The target is a CBS domain-containing protein from the Terrabacteria group. Its binding site spans two helical stretches, some strand residues and nearby loops, and mixes hydrophobic side chains with charged ones. The binder is a 69-residue miniprotein.

Target sequence: MTNILFFLLPKVQVEYLFGDFSLRQAMEKMEYHRYSVVPVVSRDGKYLYSLSEGDILYALKNNKYSFDELNKIPLSSIARKRNFESVSINASMDDLANLIVNQNFVPVVDDKGIFIGIVTRKSVINYLLEK

Starting binder: MITYEELLDQTVAAYDANEAAGLVDAPDEDDDDGYARAASPSSPGYPLLFLFYRRYLPLEEEEERRRRQ

A model of the two together, with the target as the first chain:
């Protein structure tokens, strides 16, 4: 378990959204922290999915929400263009190499699906370059 | 002059162009926080969604203030 955990950016250091957020709340938190992609977790801590800039832009365009409606749009209604795959804490750093091709971070979960943190693309690349 | 819908359409088109060019989620050399966070609104990696949102935020705040008193 120490293999991937050595590179883990733990949940307390990661900005994330709750699954019961509105679209307005998500946009405000993402804009405040300047994140183009963030993890979304349930109130009991389970990893749900990651929400991206593109997901929000396409939701706005396709549904034609007025600005006043954004507080009432649940995140669960937002279609996601791509899925950020999570891995178990038991995964190896080599298992992450294939994921970082298409993901700038990899969410990490325990055996019950609880979100415990992320491993960044940078961390995986640096690990691979050491040898 | 430009409507909300026109600005949104332009923003999505610019995002699509950036995605096709491989520029979405690209690391910013000045930002080591672990995922594609731009340092400033003028940086090439700054999310277009937030430029769109910030352009509308002052109008919403002003309208909200007028509605309250």
């Amino acid at each position: 378990m120490t293999n991937i955990l050595f590179f883990l950016l733990p949940k307390v250091q990661v900005e994330y959204l709750f699954g019961d957020f509105s679209l307005r709340q998500a946009m405000e938190k993402m804009e405040y922290h300047r994140y183009s992609v963030v993890p979304v977790v349930s109130r009991d801590g389970k990893y749900l999915y990651s929400l991206s800039e593109g997901d929000i832009l396409y939701a706005l365009k396709n549904n034609k929400y007025s600005f006043d409606e954004l507080n009432k749009i649940p995140l669960s209604s937002i279609a996601r263009k791509r899925n950020f795959e999570s891995v178990s804490i038991n995964a190896s750093m080599d298992d992450l190499a294939n994921l970082i091709v298409n993901q700038n971070f990899v969410p990490v979960v325990d055996d019950k699906g609880i979100f415990i943190g992320i491993v960044t693309r940078k961390s995986v690349i640096n690990y691979l370059l050491e040898k | 002059m430009i409507t909300y819908e026109e600005l949104l359409d332009q923003t999505v088109a610019a995002y699509d162009a950036n995605e096709a060019a491989g520029l979405v989620d690209a690391p910013d050399e000045d930002d080591d926080d672990g995922y594609a966070r731009a340092a400033s609104p003028s940086s090439p990696g700054y999310p277009l969604l937030f430029l769109f949102y910030r352009r509308y935020l002052p109008l919403e705040e002003e309208e909200e203030r007028r509605r309250r008193q």

All structures and binding changes here are computed predictions, unconfirmed by measurement. Each mutant is built on and compared with the template, the best design so far. Replacements are always in the binder.

## Position 52

Q: What does p.Phe52Tyr do?

A: It is predicted to be neutral, so the template stays. In the binder's second helix, Phe52 only grazes target Leu60, whereas tyrosine packs against it. Binder Tyr4 meanwhile loses its hydrogen bond to the backbone of target Tyr65, perhaps offsetting that gain.

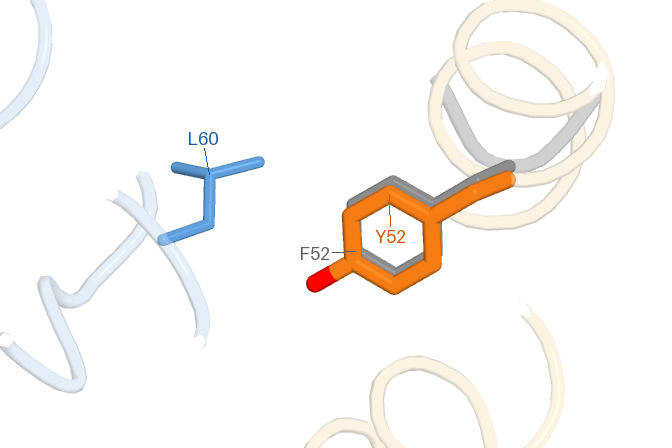
Close-up of p.Phe52Tyr beside target Leu60, with the old side chain gray, the new one orange and the target blue. In every panel, a dashed line is a polar contact in that particular model; the text counts only contacts that most of the models share.

## Positions 15 and 48

Q: How does p.Tyr15Gln/p.Leu48Thr fare?

A: It is expected to hurt and is dropped. In the template's first helix, Tyr15 lies against target Glu53, Gly54 and Leu57, while the Leu48 backbone hydrogen-bonds to that glutamate. The mutant cannot be placed reliably, so neither replacement can be singled out.

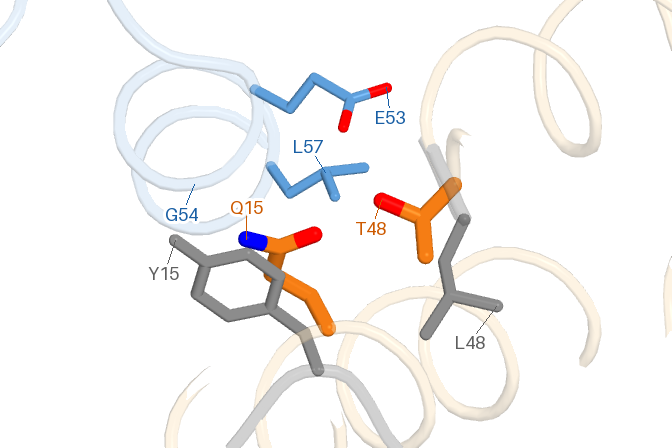
p.Tyr15Gln/p.Leu48Thr with target Glu53, Gly54 and Leu57.

## Positions 8 and 54

Q: What comes of p.Leu8Tyr/p.Arg54Lys?

A: This mutant is inferior by the score and is discarded. Binder Leu8 packs against target Leu60 and Lys61, and binder Arg54 forms a salt bridge with target Glu31. Lysine keeps the charge and tyrosine adds bulk, but the mutant's position is too uncertain to show their contacts.

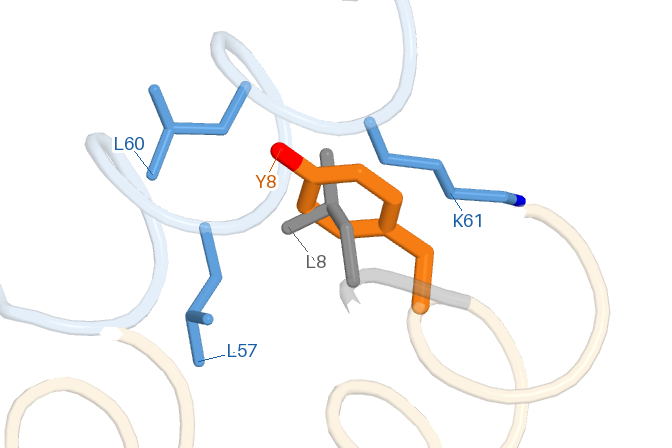
p.Leu8Tyr with target Leu57, Leu60 and Lys61.

## Position 8

Q: What about p.Leu8His alone?

A: It is predicted to be strongly deleterious and is rejected. No dependable binding arrangement emerges. A rigid, polar ring probably substitutes poorly for leucine against target Leu60 and the hydrocarbon stem of Lys61.

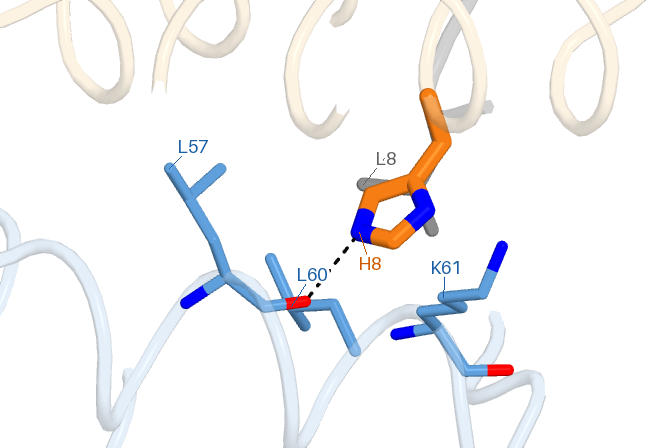
p.Leu8His with target Leu57, Leu60 and Lys61.

## Positions 4 and 15

Q: How does p.Tyr4Lys/p.Tyr15Met compare?

A: The pair is expected to hurt, and the template stands. It removes two first-helix tyrosines, one bonded to the backbone of target Tyr65 and one covering target Gly54. The resulting complex is uncertain. Both mutants lacking Tyr15 suggest that its flat ring matters, though neither isolates it.

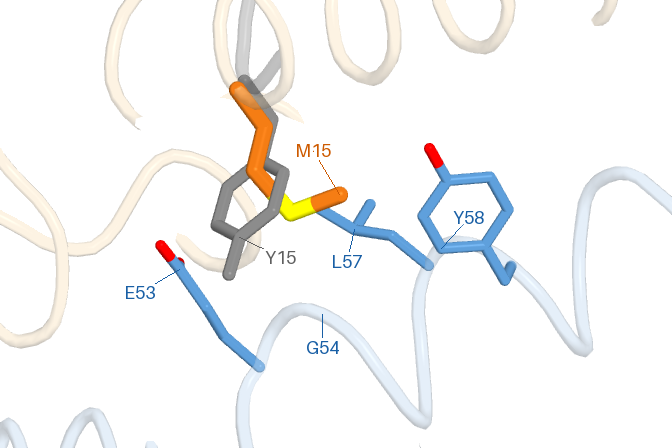
p.Tyr15Met with target Glu53, Gly54, Leu57 and Tyr58.

## Position 48

Q: What follows from p.Leu48Gln?

A: It is predicted to be beneficial and becomes the template. Either residue, at the start of the second helix, bonds to target Glu53 through its backbone, so the benefit may be indirect. Binder Asp32 and Ala38 gain backbone hydrogen bonds to target Lys122 and Arg34, respectively, while binder Tyr46 leaves that arginine.

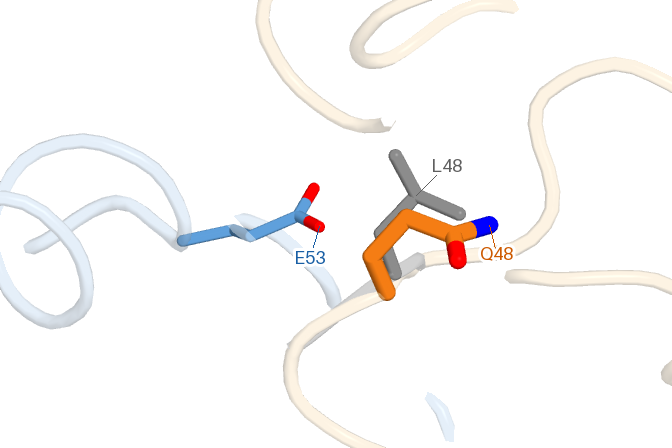
p.Leu48Gln with target Glu53.

## Positions 27 and 48

Q: What is the effect of p.Pro27Ala/p.Gln48Leu?

A: Inferior by the score, this mutant is set aside. Binder loop position 27 makes no lasting target contact with either residue, and the bond to target Glu53 persists. Restoring leucine reverses the previous gain, making it the likelier cause.

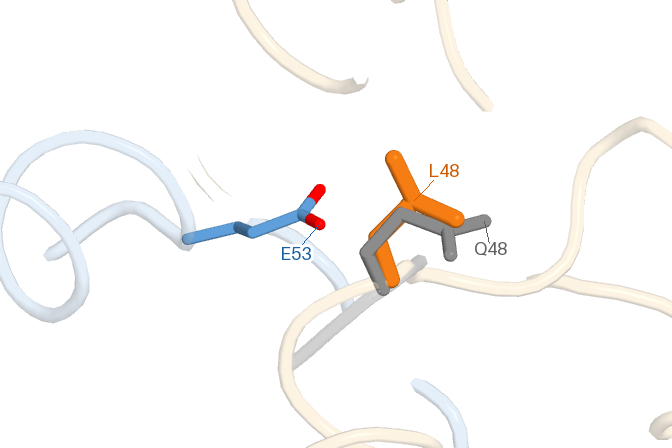
p.Gln48Leu with target Glu53.

## Positions 19 and 65

Q: Where does p.Glu19Gln/p.Arg65Tyr stand?

A: It is predicted to be neutral and is not kept. Removing the charge at binder position 19 costs a salt bridge with target Lys81. Late in the second helix, the new tyrosine hydrogen-bonds to target Glu31 and touches target Tyr32, where arginine had no stable contact. The effects may cancel.

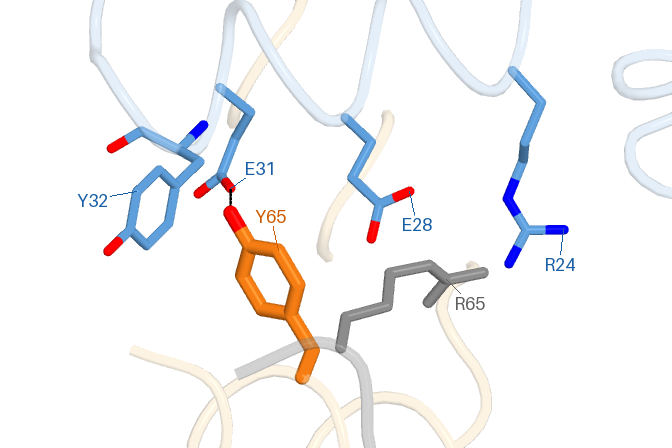
p.Arg65Tyr with target Arg24, Glu28, Glu31 and Tyr32.

## Positions 9 and 49

Q: What does p.Asp9Asn/p.Leu49Ala do?

A: These replacements are expected to hurt and are dropped. Asparagine gives up binder Asp9's salt bridge with target Lys61. Binder Leu49 nestles among target Met27, Glu53, Ile56 and Leu57, and the shorter alanine loses Met27 and Ile56. Either loss could contribute.

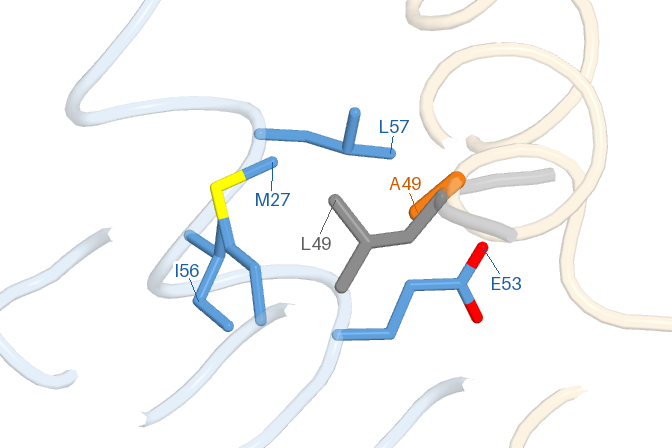
p.Leu49Ala with target Met27, Glu53, Ile56 and Leu57.

## Positions 35 and 38

Q: How does p.Tyr35Trp/p.Ala38Gln fare?

A: It is expected to make little difference, so the template stays. In the binder's loop, tryptophan retains contact with target Tyr35, Phe105 and Ile118 and adds Val38 and Pro39, but loses a hydrogen bond to the target's Glu15 backbone. Binder Gln38 also gives up alanine's backbone bond to target Arg34.

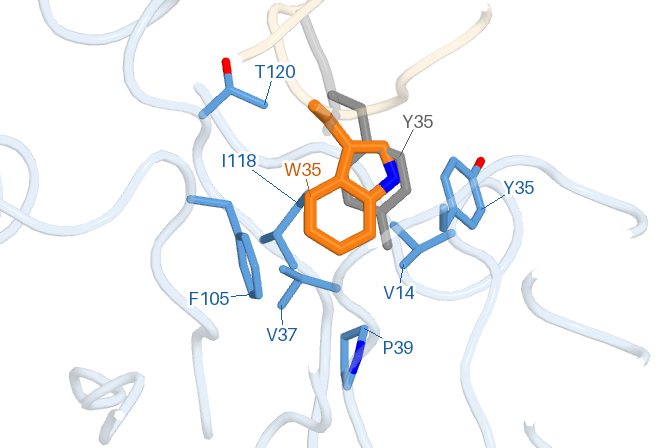
p.Tyr35Trp with target Tyr35, Pro39, Phe105 and Ile118.

## Positions 8 and 50

Q: What comes of p.Leu8Met/p.Phe50Glu?

A: The mutant is predicted to be deleterious and is discarded. Methionine preserves leucine's contacts. Binder Phe50, however, sits among target Met30, Glu31, Arg34 and Tyr35, and glutamate touches only Glu31, a like charge. Lost packing and repulsion are the probable causes.

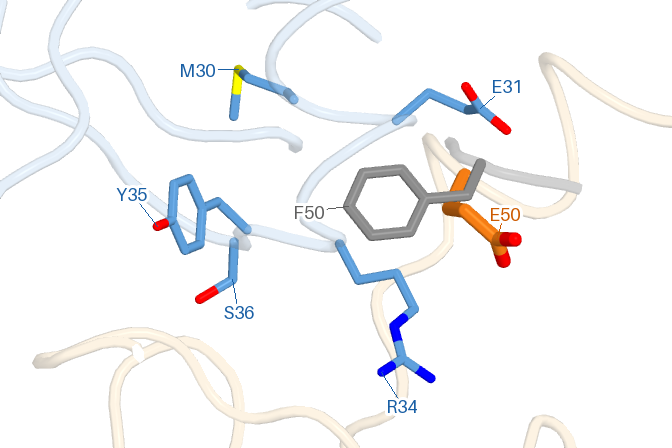
p.Phe50Glu with target Met30, Glu31, Arg34 and Tyr35.

## Positions 27 and 58

Q: What about p.Pro27Ala/p.Pro58Ala?

A: Superior by the score, this becomes the template. Neither position holds a target contact before or after. Removing proline from the second helix may steady it, which would fit the new packing of binder Tyr56 against target Arg24 and binder Glu63 against target Phe67. Neither replacement is tested alone.

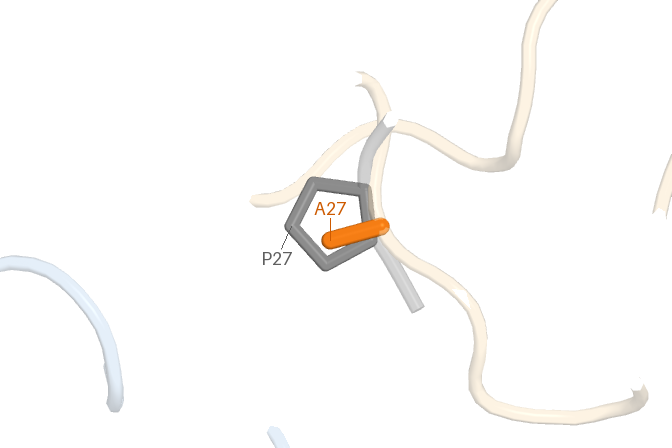
p.Pro27Ala, with no target residue near enough to draw.

## Positions 28 and 38

Q: How does p.Asp28Lys/p.Ala38Val compare?

A: The pair is predicted to be neutral and is not adopted. Lysine only brushes target Asn104, and valine keeps alanine's backbone bonds to target Arg34. That arginine gains a salt bridge with binder Glu29 but also nears binder Arg37, so attraction and repulsion may balance.

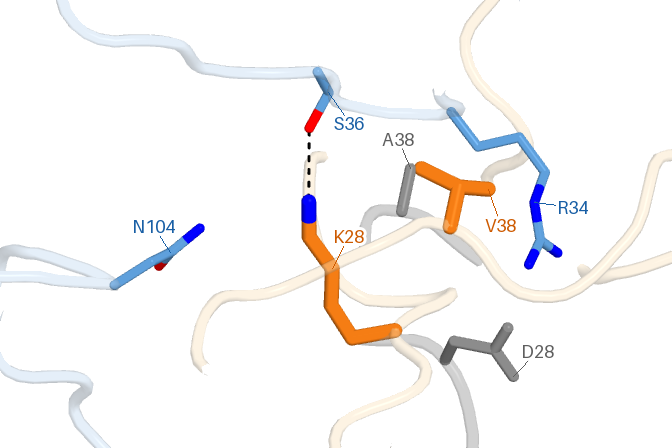
p.Ala38Val and p.Asp28Lys with target Arg34, Ser36 and Asn104.

## Positions 35 and 37

Q: What follows from p.Tyr35Ile/p.Arg37Ala?

A: It is expected to help and becomes the template. Isoleucine covers target Leu9, Tyr35 and Ile118, as tyrosine does in the preceding template. Binder Arg37 contacts the target's His33 backbone and Tyr35, whereas alanine bonds through its backbone to target Arg34, taking over from binder Ala38. The loop may settle better, but the credit cannot be divided.

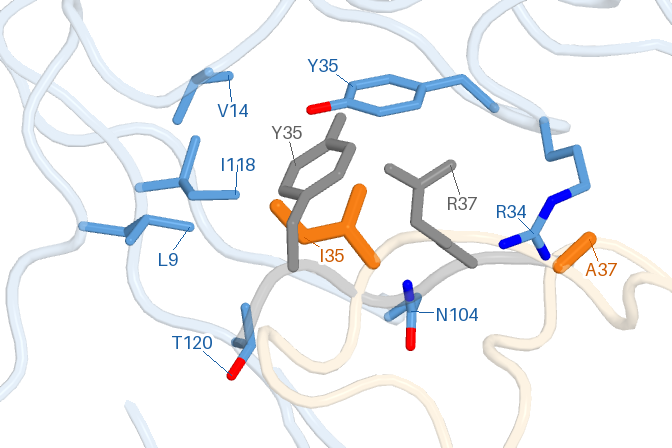
p.Tyr35Ile/p.Arg37Ala with target Leu9, Arg34, Tyr35 and Ile118.

## Positions 38 and 49

Q: What is the effect of p.Ala38Met/p.Leu49Gln?

A: It is inferior by the score and is dropped. Binder position 38 just skims target Arg34 either way. Glutamine at 49 loses leucine's contacts with target Met27 and Met30, suggesting, as alanine does, that this hollow prefers a sizeable hydrophobic side chain.

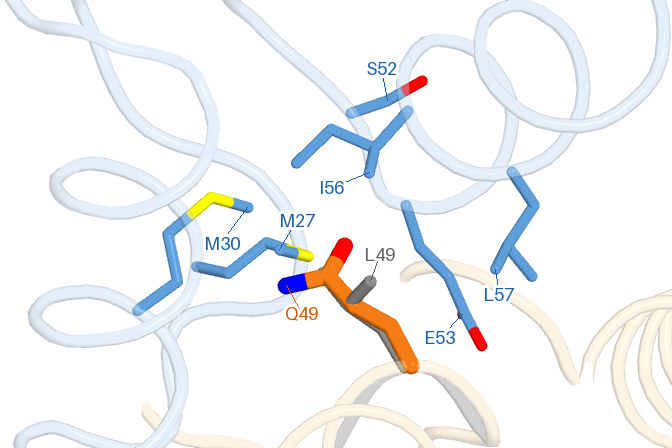
p.Leu49Gln with target Met27, Met30, Ile56 and Leu57.

## Positions 35 and 60

Q: Where does p.Ile35Glu/p.Glu60Ala stand?

A: This mutant is expected to hurt badly and is rejected. Glutamate at 35 leaves the target's Leu9, Tyr35 and Ile118 patch, plausibly because charge suits it poorly. Alanine at 60 still touches target Phe67 but forfeits a salt bridge with target Arg24.

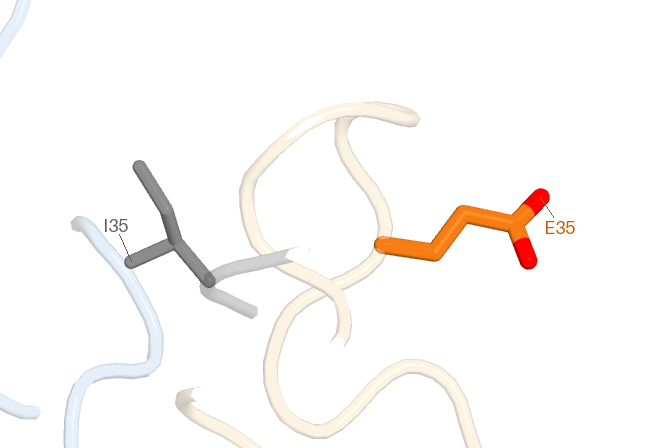
p.Ile35Glu, with the old binder overlaid on the new pose and no target residue near enough to draw.

## Positions 57 and 63

Q: What does p.Leu57Met/p.Glu63Met do?

A: The prediction is neutral, leaving the template unchanged. Binder position 57 loses only a marginal contact with target Arg24. Methionine at 63 rests against target Phe67 as glutamate does, so that contact seems not to need charge.

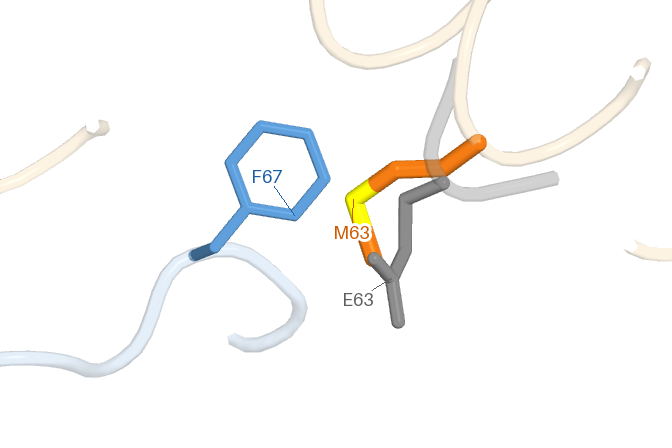
p.Glu63Met with target Phe67.

## Positions 8 and 50

Q: How does p.Leu8Ile/p.Phe50Tyr fare?

A: Far inferior by the score, it is discarded. Isoleucine keeps target Leu60 and adds Lys61. Tyrosine retains phenylalanine's packing and adds hydrogen bonds to the backbone of target Arg34 and Tyr35. These contacts do not explain the drop, although binder Asp25 and Asp31 lose their holds on target Val37 and Lys122, respectively.

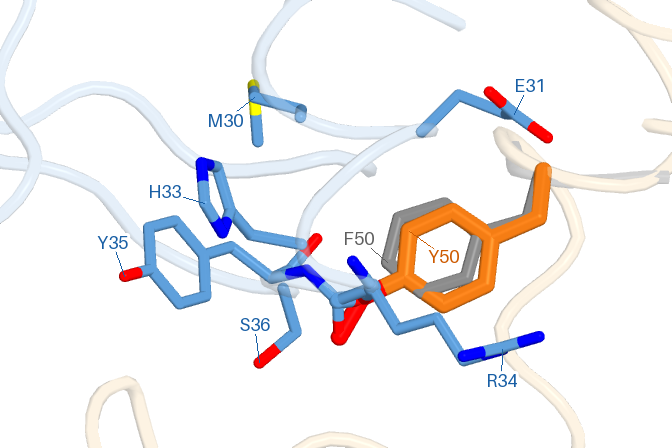
p.Phe50Tyr with target Met30, Glu31, Arg34 and Tyr35.

## Positions 26 and 36

Q: What comes of p.Ala26Gln/p.Ala36Lys?

A: The pair is predicted to be beneficial and is adopted. Binder Ala26 hardly reaches target Ser36, whereas glutamine hydrogen-bonds to target Arg121. Lysine at 36 keeps alanine's packing against target Arg34 despite their like charges. The new bond may explain the gain, but it is not isolated.

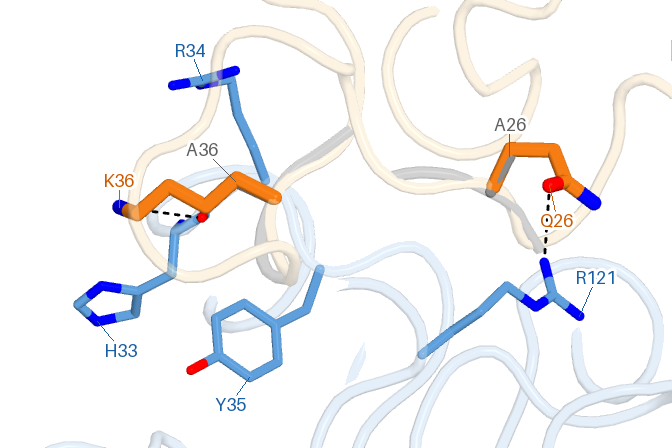
p.Ala36Lys and p.Ala26Gln with target His33, Arg34, Tyr35 and Arg121.

## What the target wants

That last mutant is the best overall, far superior to the start by the score, with a confidently predicted interface. It carries p.Ala26Gln/p.Pro27Ala/p.Tyr35Ile/p.Ala36Lys/p.Arg37Ala/p.Leu48Gln/p.Pro58Ala.

Final binder: MITYEELLDQTVAAYDANEAAGLVDQADEDDDDGIKAAASPSSPGYPQLFLFYRRYLALEEEEERRRRQ

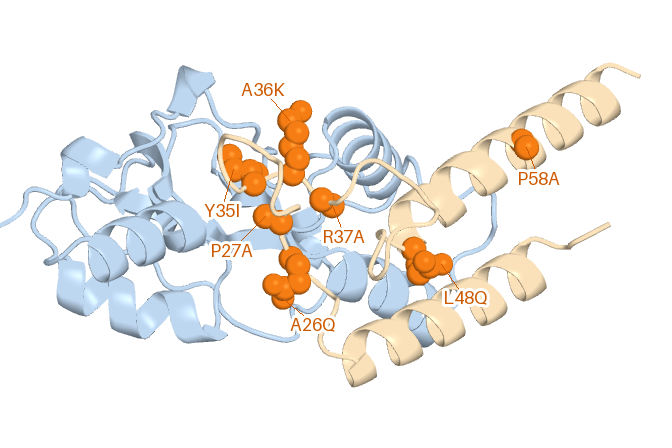
The final complex, with the target pale blue, the binder pale orange and side chains that differ from the start as orange spheres.

The predictions favor hydrophobic anchors in all three binder segments: Leu8 and Tyr15 along the target's Gly54–Leu60 face, Ile35 in the loop against target Leu9, Tyr35 and Ile118, and Leu49 and Phe50 beside target Met30. Around them, the models retain salt bridges from binder Arg54 and Glu60 to target Glu31 and Arg24. They also favor glutamine at binder position 48 and, within paired replacements, glutamine at 26, alanine at 37 and loss of proline at 58.

The predictions argue against histidine at binder position 8 and, less directly, against losing Tyr15, putting glutamate at 35 or 50, or making 49 small or polar. Even conservative changes at the anchors warrant caution, since extra contacts do not guarantee better predicted binding.